User: The target is a bacterial co-chaperone DjlA N-terminal domain-containing protein.

Target sequence: MSELSKSAVQLNTMIKTAIHDEKITPWEREQIMMLADEDGIIDSHEKALLGQLQDMIQSGAIKLMKE

Starting nanobody, numbered sequentially: QVQLQESGGGLVQAGGSLRLSCAASGSLSGDNVMGWYRQAPGKEREFVAGINSRGRTRYADSVKGRFTISRDNAKNTVYLQMNSLKPEDTAVYYCAVEIFNLFGTFSRDDEYYDYWGQGTQVTVSS

The predicted pose of the binder on its target:
Amino acid sequence: MSELSKSAVQLNTMIKTAIHDEKITPWEREQIMMLADEDGIIDSHEKALLGQLQDMIQSGAIKLMKE
Amino acid sequence: QVQLQESGGGLVQAGGSLRLSCAASGSLSGDNVMGWYRQAPGKEREFVAGINSRGRTRYADSVKGRFTISRDNAKNTVYLQMNSLKPEDTAVYYCAVEIFNLFGTFSRDDEYYDYWGQGTQVTVSS
């Protein structure tokens, strides 16, 4: 099994933190976007986690903060 | 709902160029990802290129440097400029959209795309 890249590790950590904290800042959203862009095409695990995060934001379970 | 209509396919000689268009109609707003897939006879459908709402792009290795994806947000239309075409590029090309993708991410898995066009045939003769 290949080692995960630094950006993939950071991406997974940021996603899980946002789900746990039930909030995400605009800076964190931008960092997730930048890390995903560095990683290129994301794997199915990362896609599933981002899907969960997106669903929770849409429903109001996670708050997209203004600051 | 969103409807996708591809155009621009056809027959072209190797080394030639084609430009595909995919017009989206219906309610397409917000953060989305649009892309192109292709399927040759007897093969699995494969990712070709994707573009997100911020204009970031990704390409399959087999087409990098030859194909360019772009979008016109005012027309809700995505384009695929295909240069230096090869016989192995022969396939039905499909446009697809993931209508809610807040982070602009690209996935290999085509199951995440919500809407698909009917496809347009591209045939590259030697």

Advisor: All structures and binding effects here are computed, not measured.

User: Would the nanobody bind better or worse with L102P and F106Y, both in CDR3?

Advisor: Worse, by prediction. The backbone of Leu102 hydrogen-bonds to the target's Arg29 and Gln54, and that of Phe106 to the target's Ile42. Proline lacks an amide hydrogen and restricts the loop, which may disturb this arrangement, but the candidate has no reliable pose to inspect.

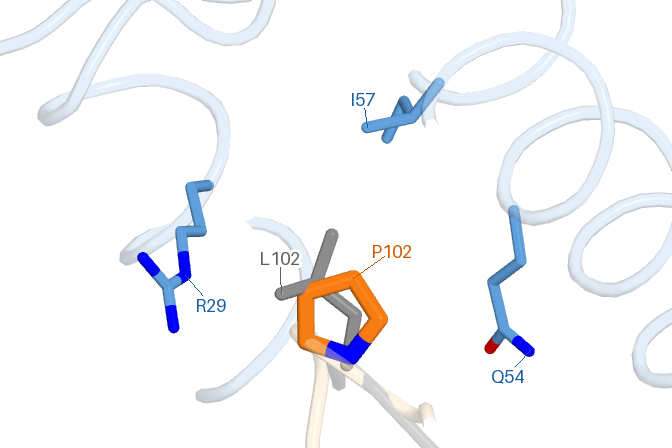
L102P near Arg29, Gln54 and Ile57, with the old side chain gray, the new one orange and target residues blue. These views use one predicted model apiece and draw its polar contacts as dashes; the description keeps to bonds found in a majority of the models.

User: Characterise the effect of F103Y with F106I in CDR3.

Advisor: Strongly unfavourable: predicted binding suffers. Phe103 sits among the target's Ile24, Arg29, Ile32, Met33, Leu50, Leu53 and Gln54. A hydroxyl may be costly in this largely greasy pocket, though the new placement is uncertain and F106I could contribute.

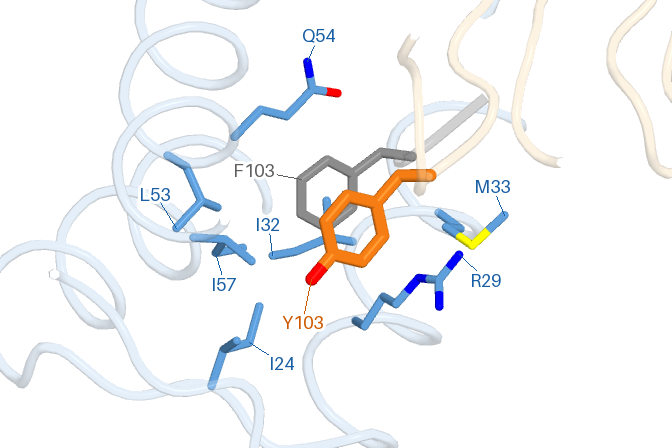
F103Y, overlaid on the earlier pose, near Ile24, Ile32, Met33 and Leu53.

User: Suppose D31N in CDR1 and R108I in CDR3 were present. Would this be a poorer binder?

Advisor: Yes, it is predicted to be. Asp31 forms a salt bridge with the target's Arg29, which neutral asparagine cannot do, and Arg108 rests against the target's Ile41. Losing the charge pair is a plausible cause, but no dependable complex emerges.

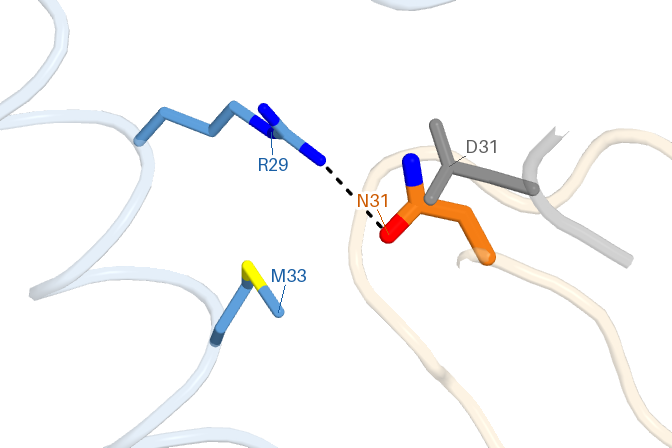
D31N beside Arg29 and Met33.

User: Briefly: L102S with R108V, and binding?

Advisor: They greatly impair it in the model. Leu102 lies against the target's Arg29, Gln54 and Ile57, a surface that small, polar serine would probably cover poorly. Valine also shortens the side chain next to the target's Ile41. The new contacts cannot be read reliably.

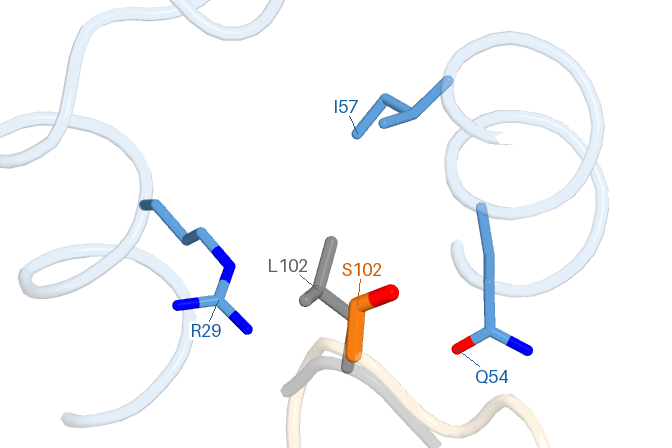
L102S near Arg29, Gln54 and Ile57.

User: Would F103W and S107I in CDR3 tighten or loosen the grip?

Advisor: Tighten it, the prediction says, so this candidate becomes the template. Trp103 stays in the pocket, giving up the target's Ile24 and Met33 but reaching Ile57 and hydrogen-bonding to the backbone of Leu50. Its indole offers both a broad nonpolar face and an NH donor. Ile107 keeps serine's contact with the target's Lys47 and adds Ile42, while the binder's Arg58 picks up the target's Ile41. Either change, or both, could account for the gain.

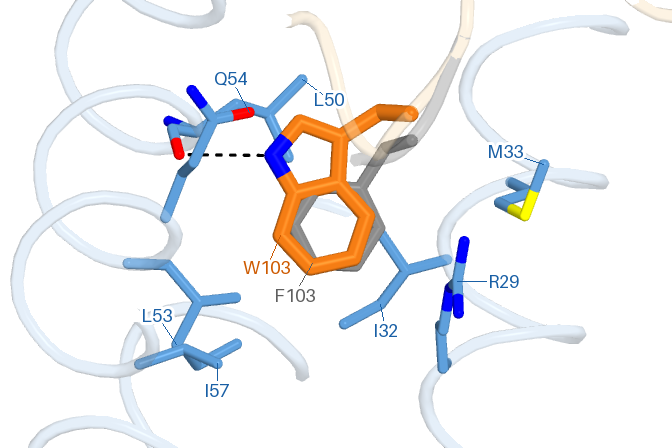
F103W among Ile32, Met33, Leu50, Leu53 and Ile57.

User: Are Y59F in CDR2 and R108G expected to enhance or reduce affinity?

Advisor: Expected to do neither, so the template stays. Residue 59 only grazes the target's Ile41, with or without its hydroxyl. Gly108 merely brushes Ile41 and Ile42, and the binder's Arg58 and Phe106 lose touch with Ile41. That packing appears dispensable here.

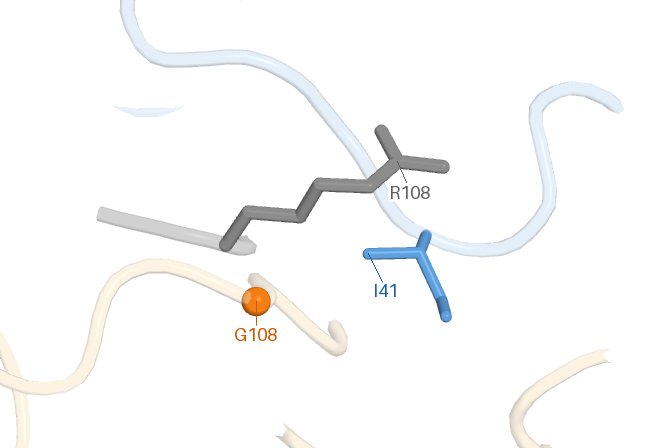
R108G beside Ile41.

User: Would I107Y with Y112F, both in CDR3, bind better or worse than the template?

Advisor: Worse, as modelled. Tyr107 still meets the target's Ile42 and Lys47, and Phe112 still meets Lys47. The binder's Arg58 loses Ile41, but that also happens in the previous candidate without penalty, so the contacts don't explain the decline.

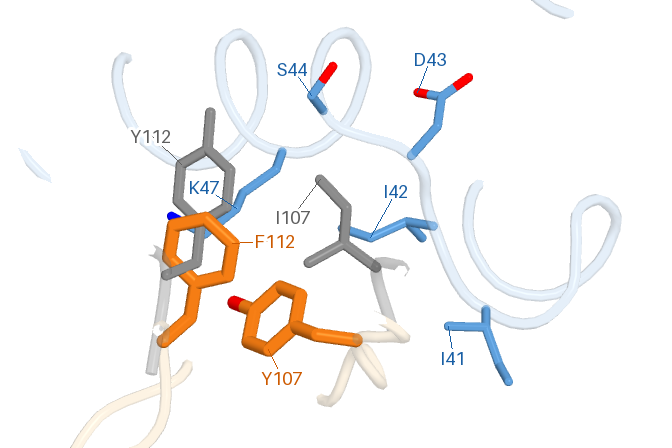
I107Y and Y112F near Ile42 and Lys47.

User: How would you characterise R54K in CDR2 with R108I?

Advisor: Unfavourable for predicted binding. Arg54 forms a salt bridge with the target's Glu30 and leans on Met33, despite lying near positively charged Arg29. Lys54 keeps only Met33, while Ile108 preserves the contact with the target's Ile41. The lost bridge is the likelier cause, suggesting that charge alone cannot replace arginine's reach and shape.

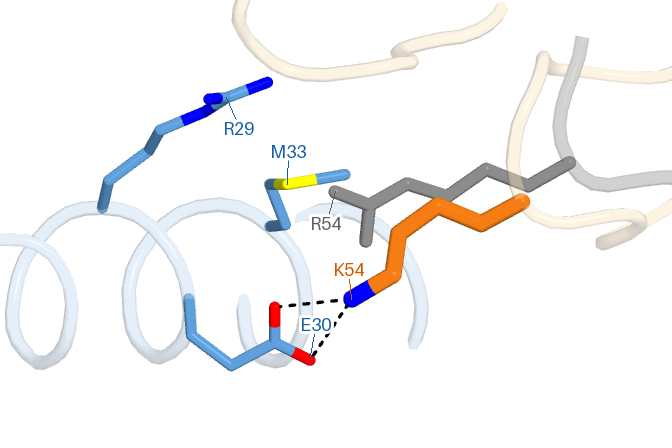
R54K near Arg29, Glu30 and Met33.

User: Suppose CDR2 carried R58K and Y59E. Would binding be poorer?

Advisor: Yes, far poorer by prediction. Arg58 holds the target's Asp37 through both a salt bridge and a hydrogen bond to its backbone, and touches Gly40 and Ile41. Lysine may not manage both bonds, and Glu59 brings negative charge toward an acidic region. With no credible pose, both explanations are inferences.

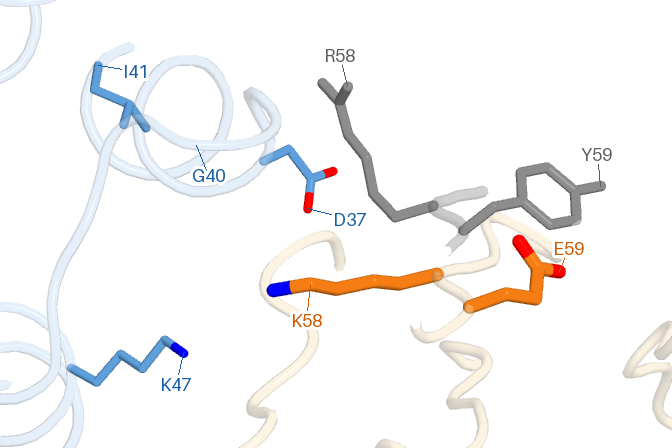
R58K and Y59E near Asp37, Gly40 and Ile41.

User: Briefly, what do R54T and F106I do to binding?

Advisor: They are predicted to impair it. Neither new residue keeps a stable contact, so the bridge to the target's Glu30, the packing against Met33 and Ile41, and the backbone bond to Ile42 all go. The binder's Arg58 shifts from the target's Gly40 and Ile41 to Asp39, and framework Phe47 loses Ile41. Even a backbone bond may depend on how side chains position the loop.

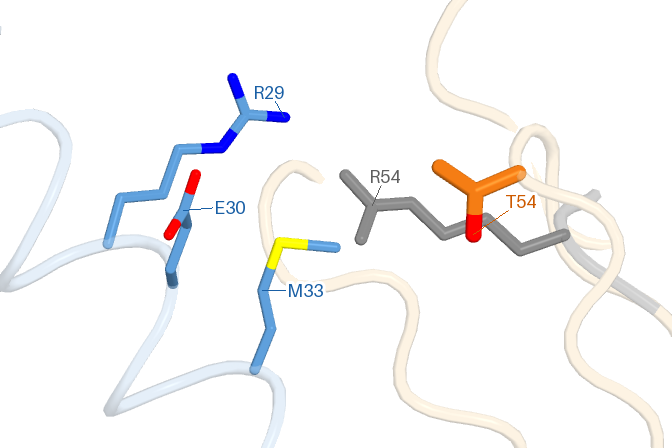
R54T near Arg29, Glu30 and Met33.

User: Would R54S with R58E tighten or loosen the grip?

Advisor: Loosen it greatly, in the prediction. Serine cannot form a salt bridge with the target's Glu30, and Glu58 would face Asp37 with the same charge. No convincing complex forms, plausibly because two attractions vanish and a repulsion appears.

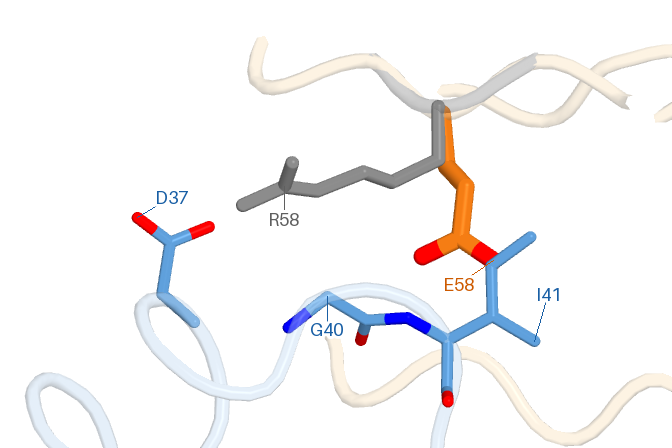
R58E, overlaid on the earlier pose, near Asp37, Gly40 and Ile41.

User: Is R58E with T105P in CDR3 expected to enhance or reduce affinity?

Advisor: Expected to reduce it sharply, leaving the pose unresolved. The charge reversal opposite the target's Asp37 recurs. Thr105 lies against the target's Ile42, and proline there could also distort the neighbouring backbone bond from the binder's Phe106.

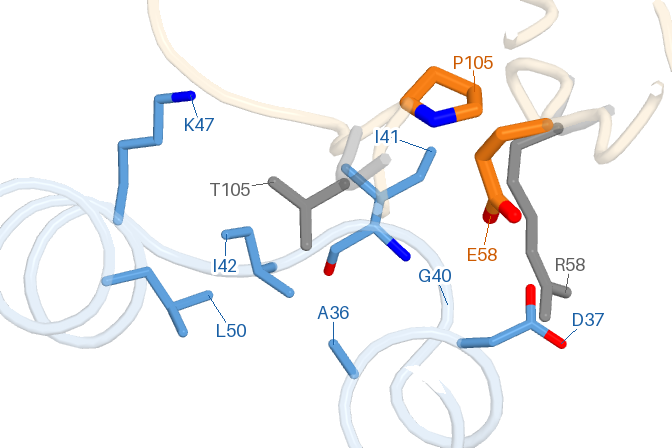
R58E and T105P, overlaid on the earlier pose, near Asp37, Ile42 and Leu50.

User: Would L102R with W103Y bind better or worse than the template?

Advisor: Far worse, by prediction. Arg102 would put positive charge beside the target's Arg29, and tyrosine cannot reproduce the indole's fit or, probably, its bond to the target's Leu50. Both tyrosine candidates at 103 lack a trustworthy pose, though each carries a second change.

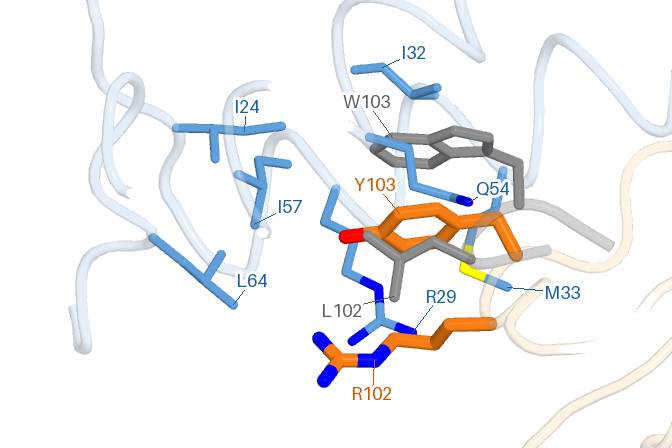
W103Y and L102R, overlaid on the earlier pose, near Arg29, Ile32, Gln54 and Ile57.

User: Characterise the effect of D31E with T105K.

Advisor: Very unfavourable: computed binding suffers. Glutamate keeps the charge that pairs with the target's Arg29, but its extra length may spoil the geometry. Lys105 puts a long, charged side chain where threonine meets the target's nonpolar Ile42. The model is too uncertain to separate the two.

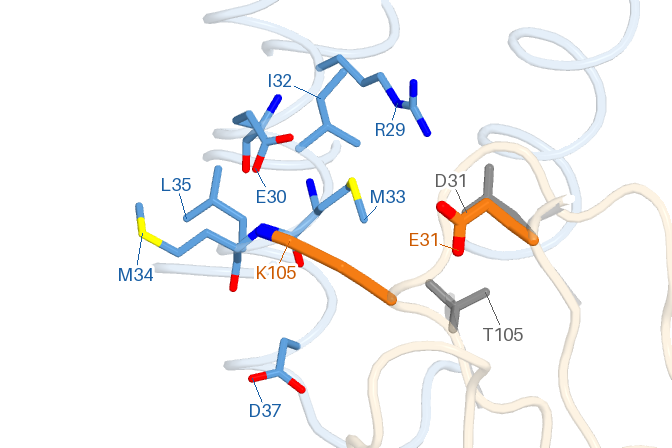
T105K and D31E, overlaid on the earlier pose, near Arg29, Ile32, Met33 and Asp37.

User: Suppose R56K in CDR2 and W103M were present. Would the binder be poorer?

Advisor: Yes, much poorer as modelled, with no settled pose. Arg56 makes another salt bridge to the target's Asp37, which lysine might not preserve. Methionine is greasy but lacks tryptophan's flat face and NH, so hydrophobicity alone may not satisfy the pocket.

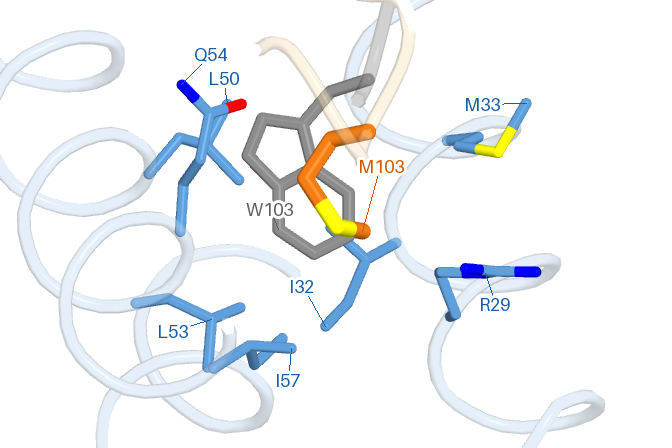
W103M among Ile32, Met33, Leu50, Leu53 and Ile57.

User: Briefly: R56M with F106I, and binding?

Advisor: They severely impair predicted binding and leave the docking uncertain. Methionine cannot form a salt bridge with the target's Asp37, and branched isoleucine may upset the backbone pairing with Ile42. All the F106I candidates so far fare badly, though none isolates that change.

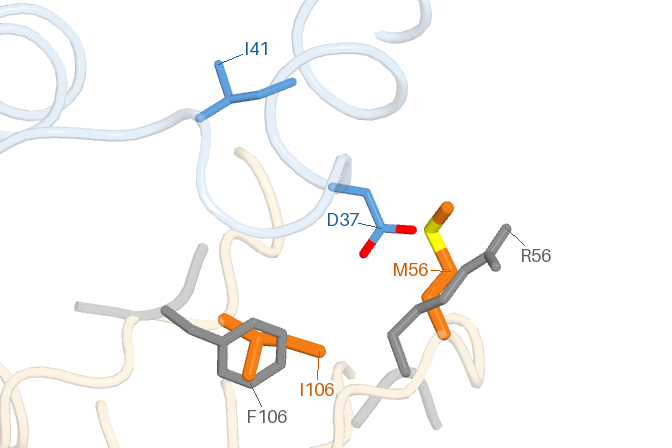
F106I and R56M near Asp37 and Ile41.

User: Would R54Y with F100L in CDR3 tighten or loosen the grip?

Advisor: Loosen it considerably, the model says. Tyrosine removes the charge that pairs with the target's Glu30. Phe100 lies against the target's Gln54 and Gln58, with a backbone hydrogen bond to Gln54, and leucine offers a smaller surface there. Without a reliable pose, neither can be singled out.

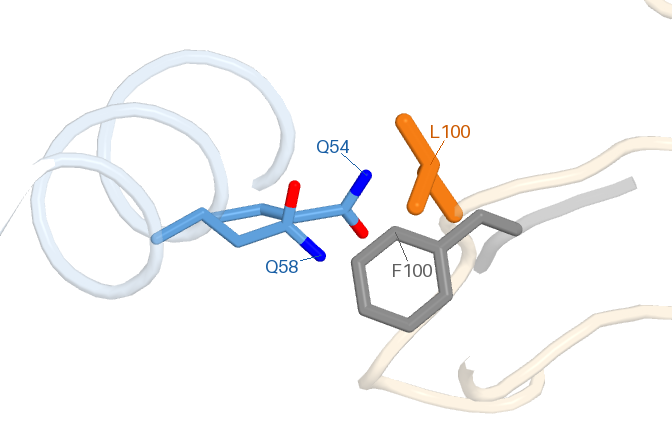
F100L beside Gln54 and Gln58.

User: Are R54I and L102I expected to enhance or reduce affinity?

Advisor: Expected to reduce it. Ile54 loses the bridge to the target's Glu30 and only skims Met33. Ile102 keeps the backbone bonds to the target's Arg29 and Gln54 but stops packing against Arg29, and the binder's Trp103 loses Gln54. Both the missing charge and the altered branching may matter.

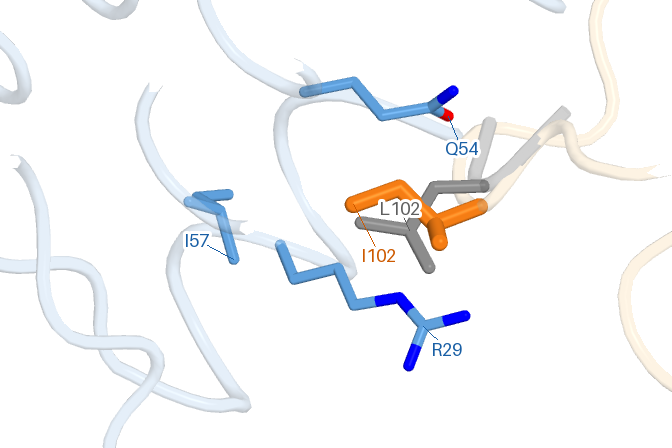
L102I near Arg29, Gln54 and Ile57.

User: Would F100L with E111R in CDR3 bind better or worse than the template?

Advisor: Better, by prediction, and it becomes the template. Leu100 retains phenylalanine's contacts with the target's Gln54 and Gln58, including the backbone bond. Residue 111 has no lasting contact before or after, and the binder's Phe106 loses the target's Ile41, so the contacts don't explain the gain. Added positive charge might suit this acidic target at a distance. Leucine is evidently tolerated, which points to R54Y as the likelier problem in the earlier pairing.

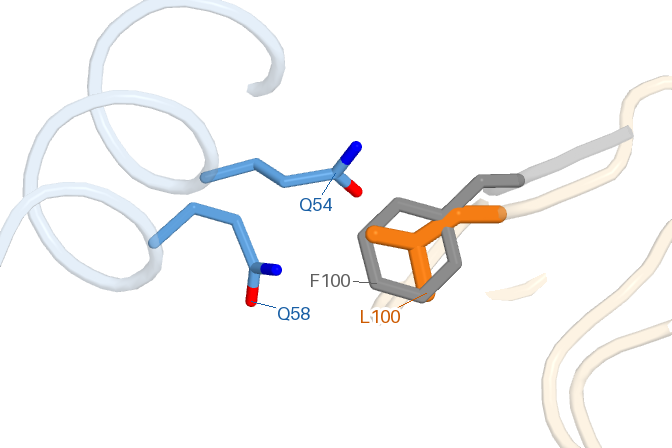
F100L next to Gln54 and Gln58.

User: Which design is best overall?

Advisor: This last template, carrying F100L, F103W, S107I and E111R. It is predicted to bind far better than the start, with moderate confidence in its interface.

Its sequence is: QVQLQESGGGLVQAGGSLRLSCAASGSLSGDNVMGWYRQAPGKEREFVAGINSRGRTRYADSVKGRFTISRDNAKNTVYLQMNSLKPEDTAVYYCAVEILNLWGTFIRDDRYYDYWGQGTQVTVSS

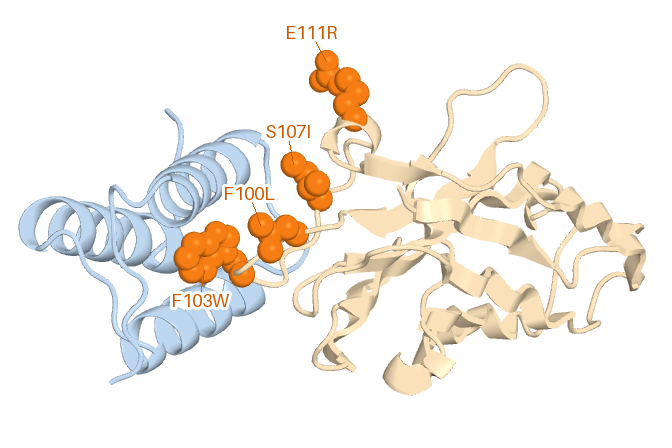
The final complex, with the target pale blue, the binder pale orange and side chains that differ from the start as orange spheres.

User: What does this target want from a binder?

Advisor: The predictions favour a large aromatic at binder position 103, with tryptophan filling the pocket of the target's Ile24, Ile32, Leu50, Leu53 and Ile57 and bonding to the Leu50 backbone. Around it, they favour leucines at 100 and 102 near the target's Gln54, and Thr105, Phe106 and Ile107 along the target's Ile42, with the loop's backbone bonds intact.

They also favour matched charges: the binder's Arg54 opposite Glu30, Arg56 and Arg58 opposite Asp37, and Asp31 opposite Arg29. The binder's Glu98 also pairs with Lys47, though it is never varied. Positions 59 and 108 look more forgiving, and arginine at 111 is compatible with better predicted binding.

They disfavour replacing the CDR2 arginines, even with lysine, or placing acids near the target's Asp37. In CDR3, they disfavour proline or charge at 102 and 105, serine at 102, tyrosine or methionine at 103, and isoleucine at 106. Because every candidate carries two changes, these preferences for individual positions remain inferences.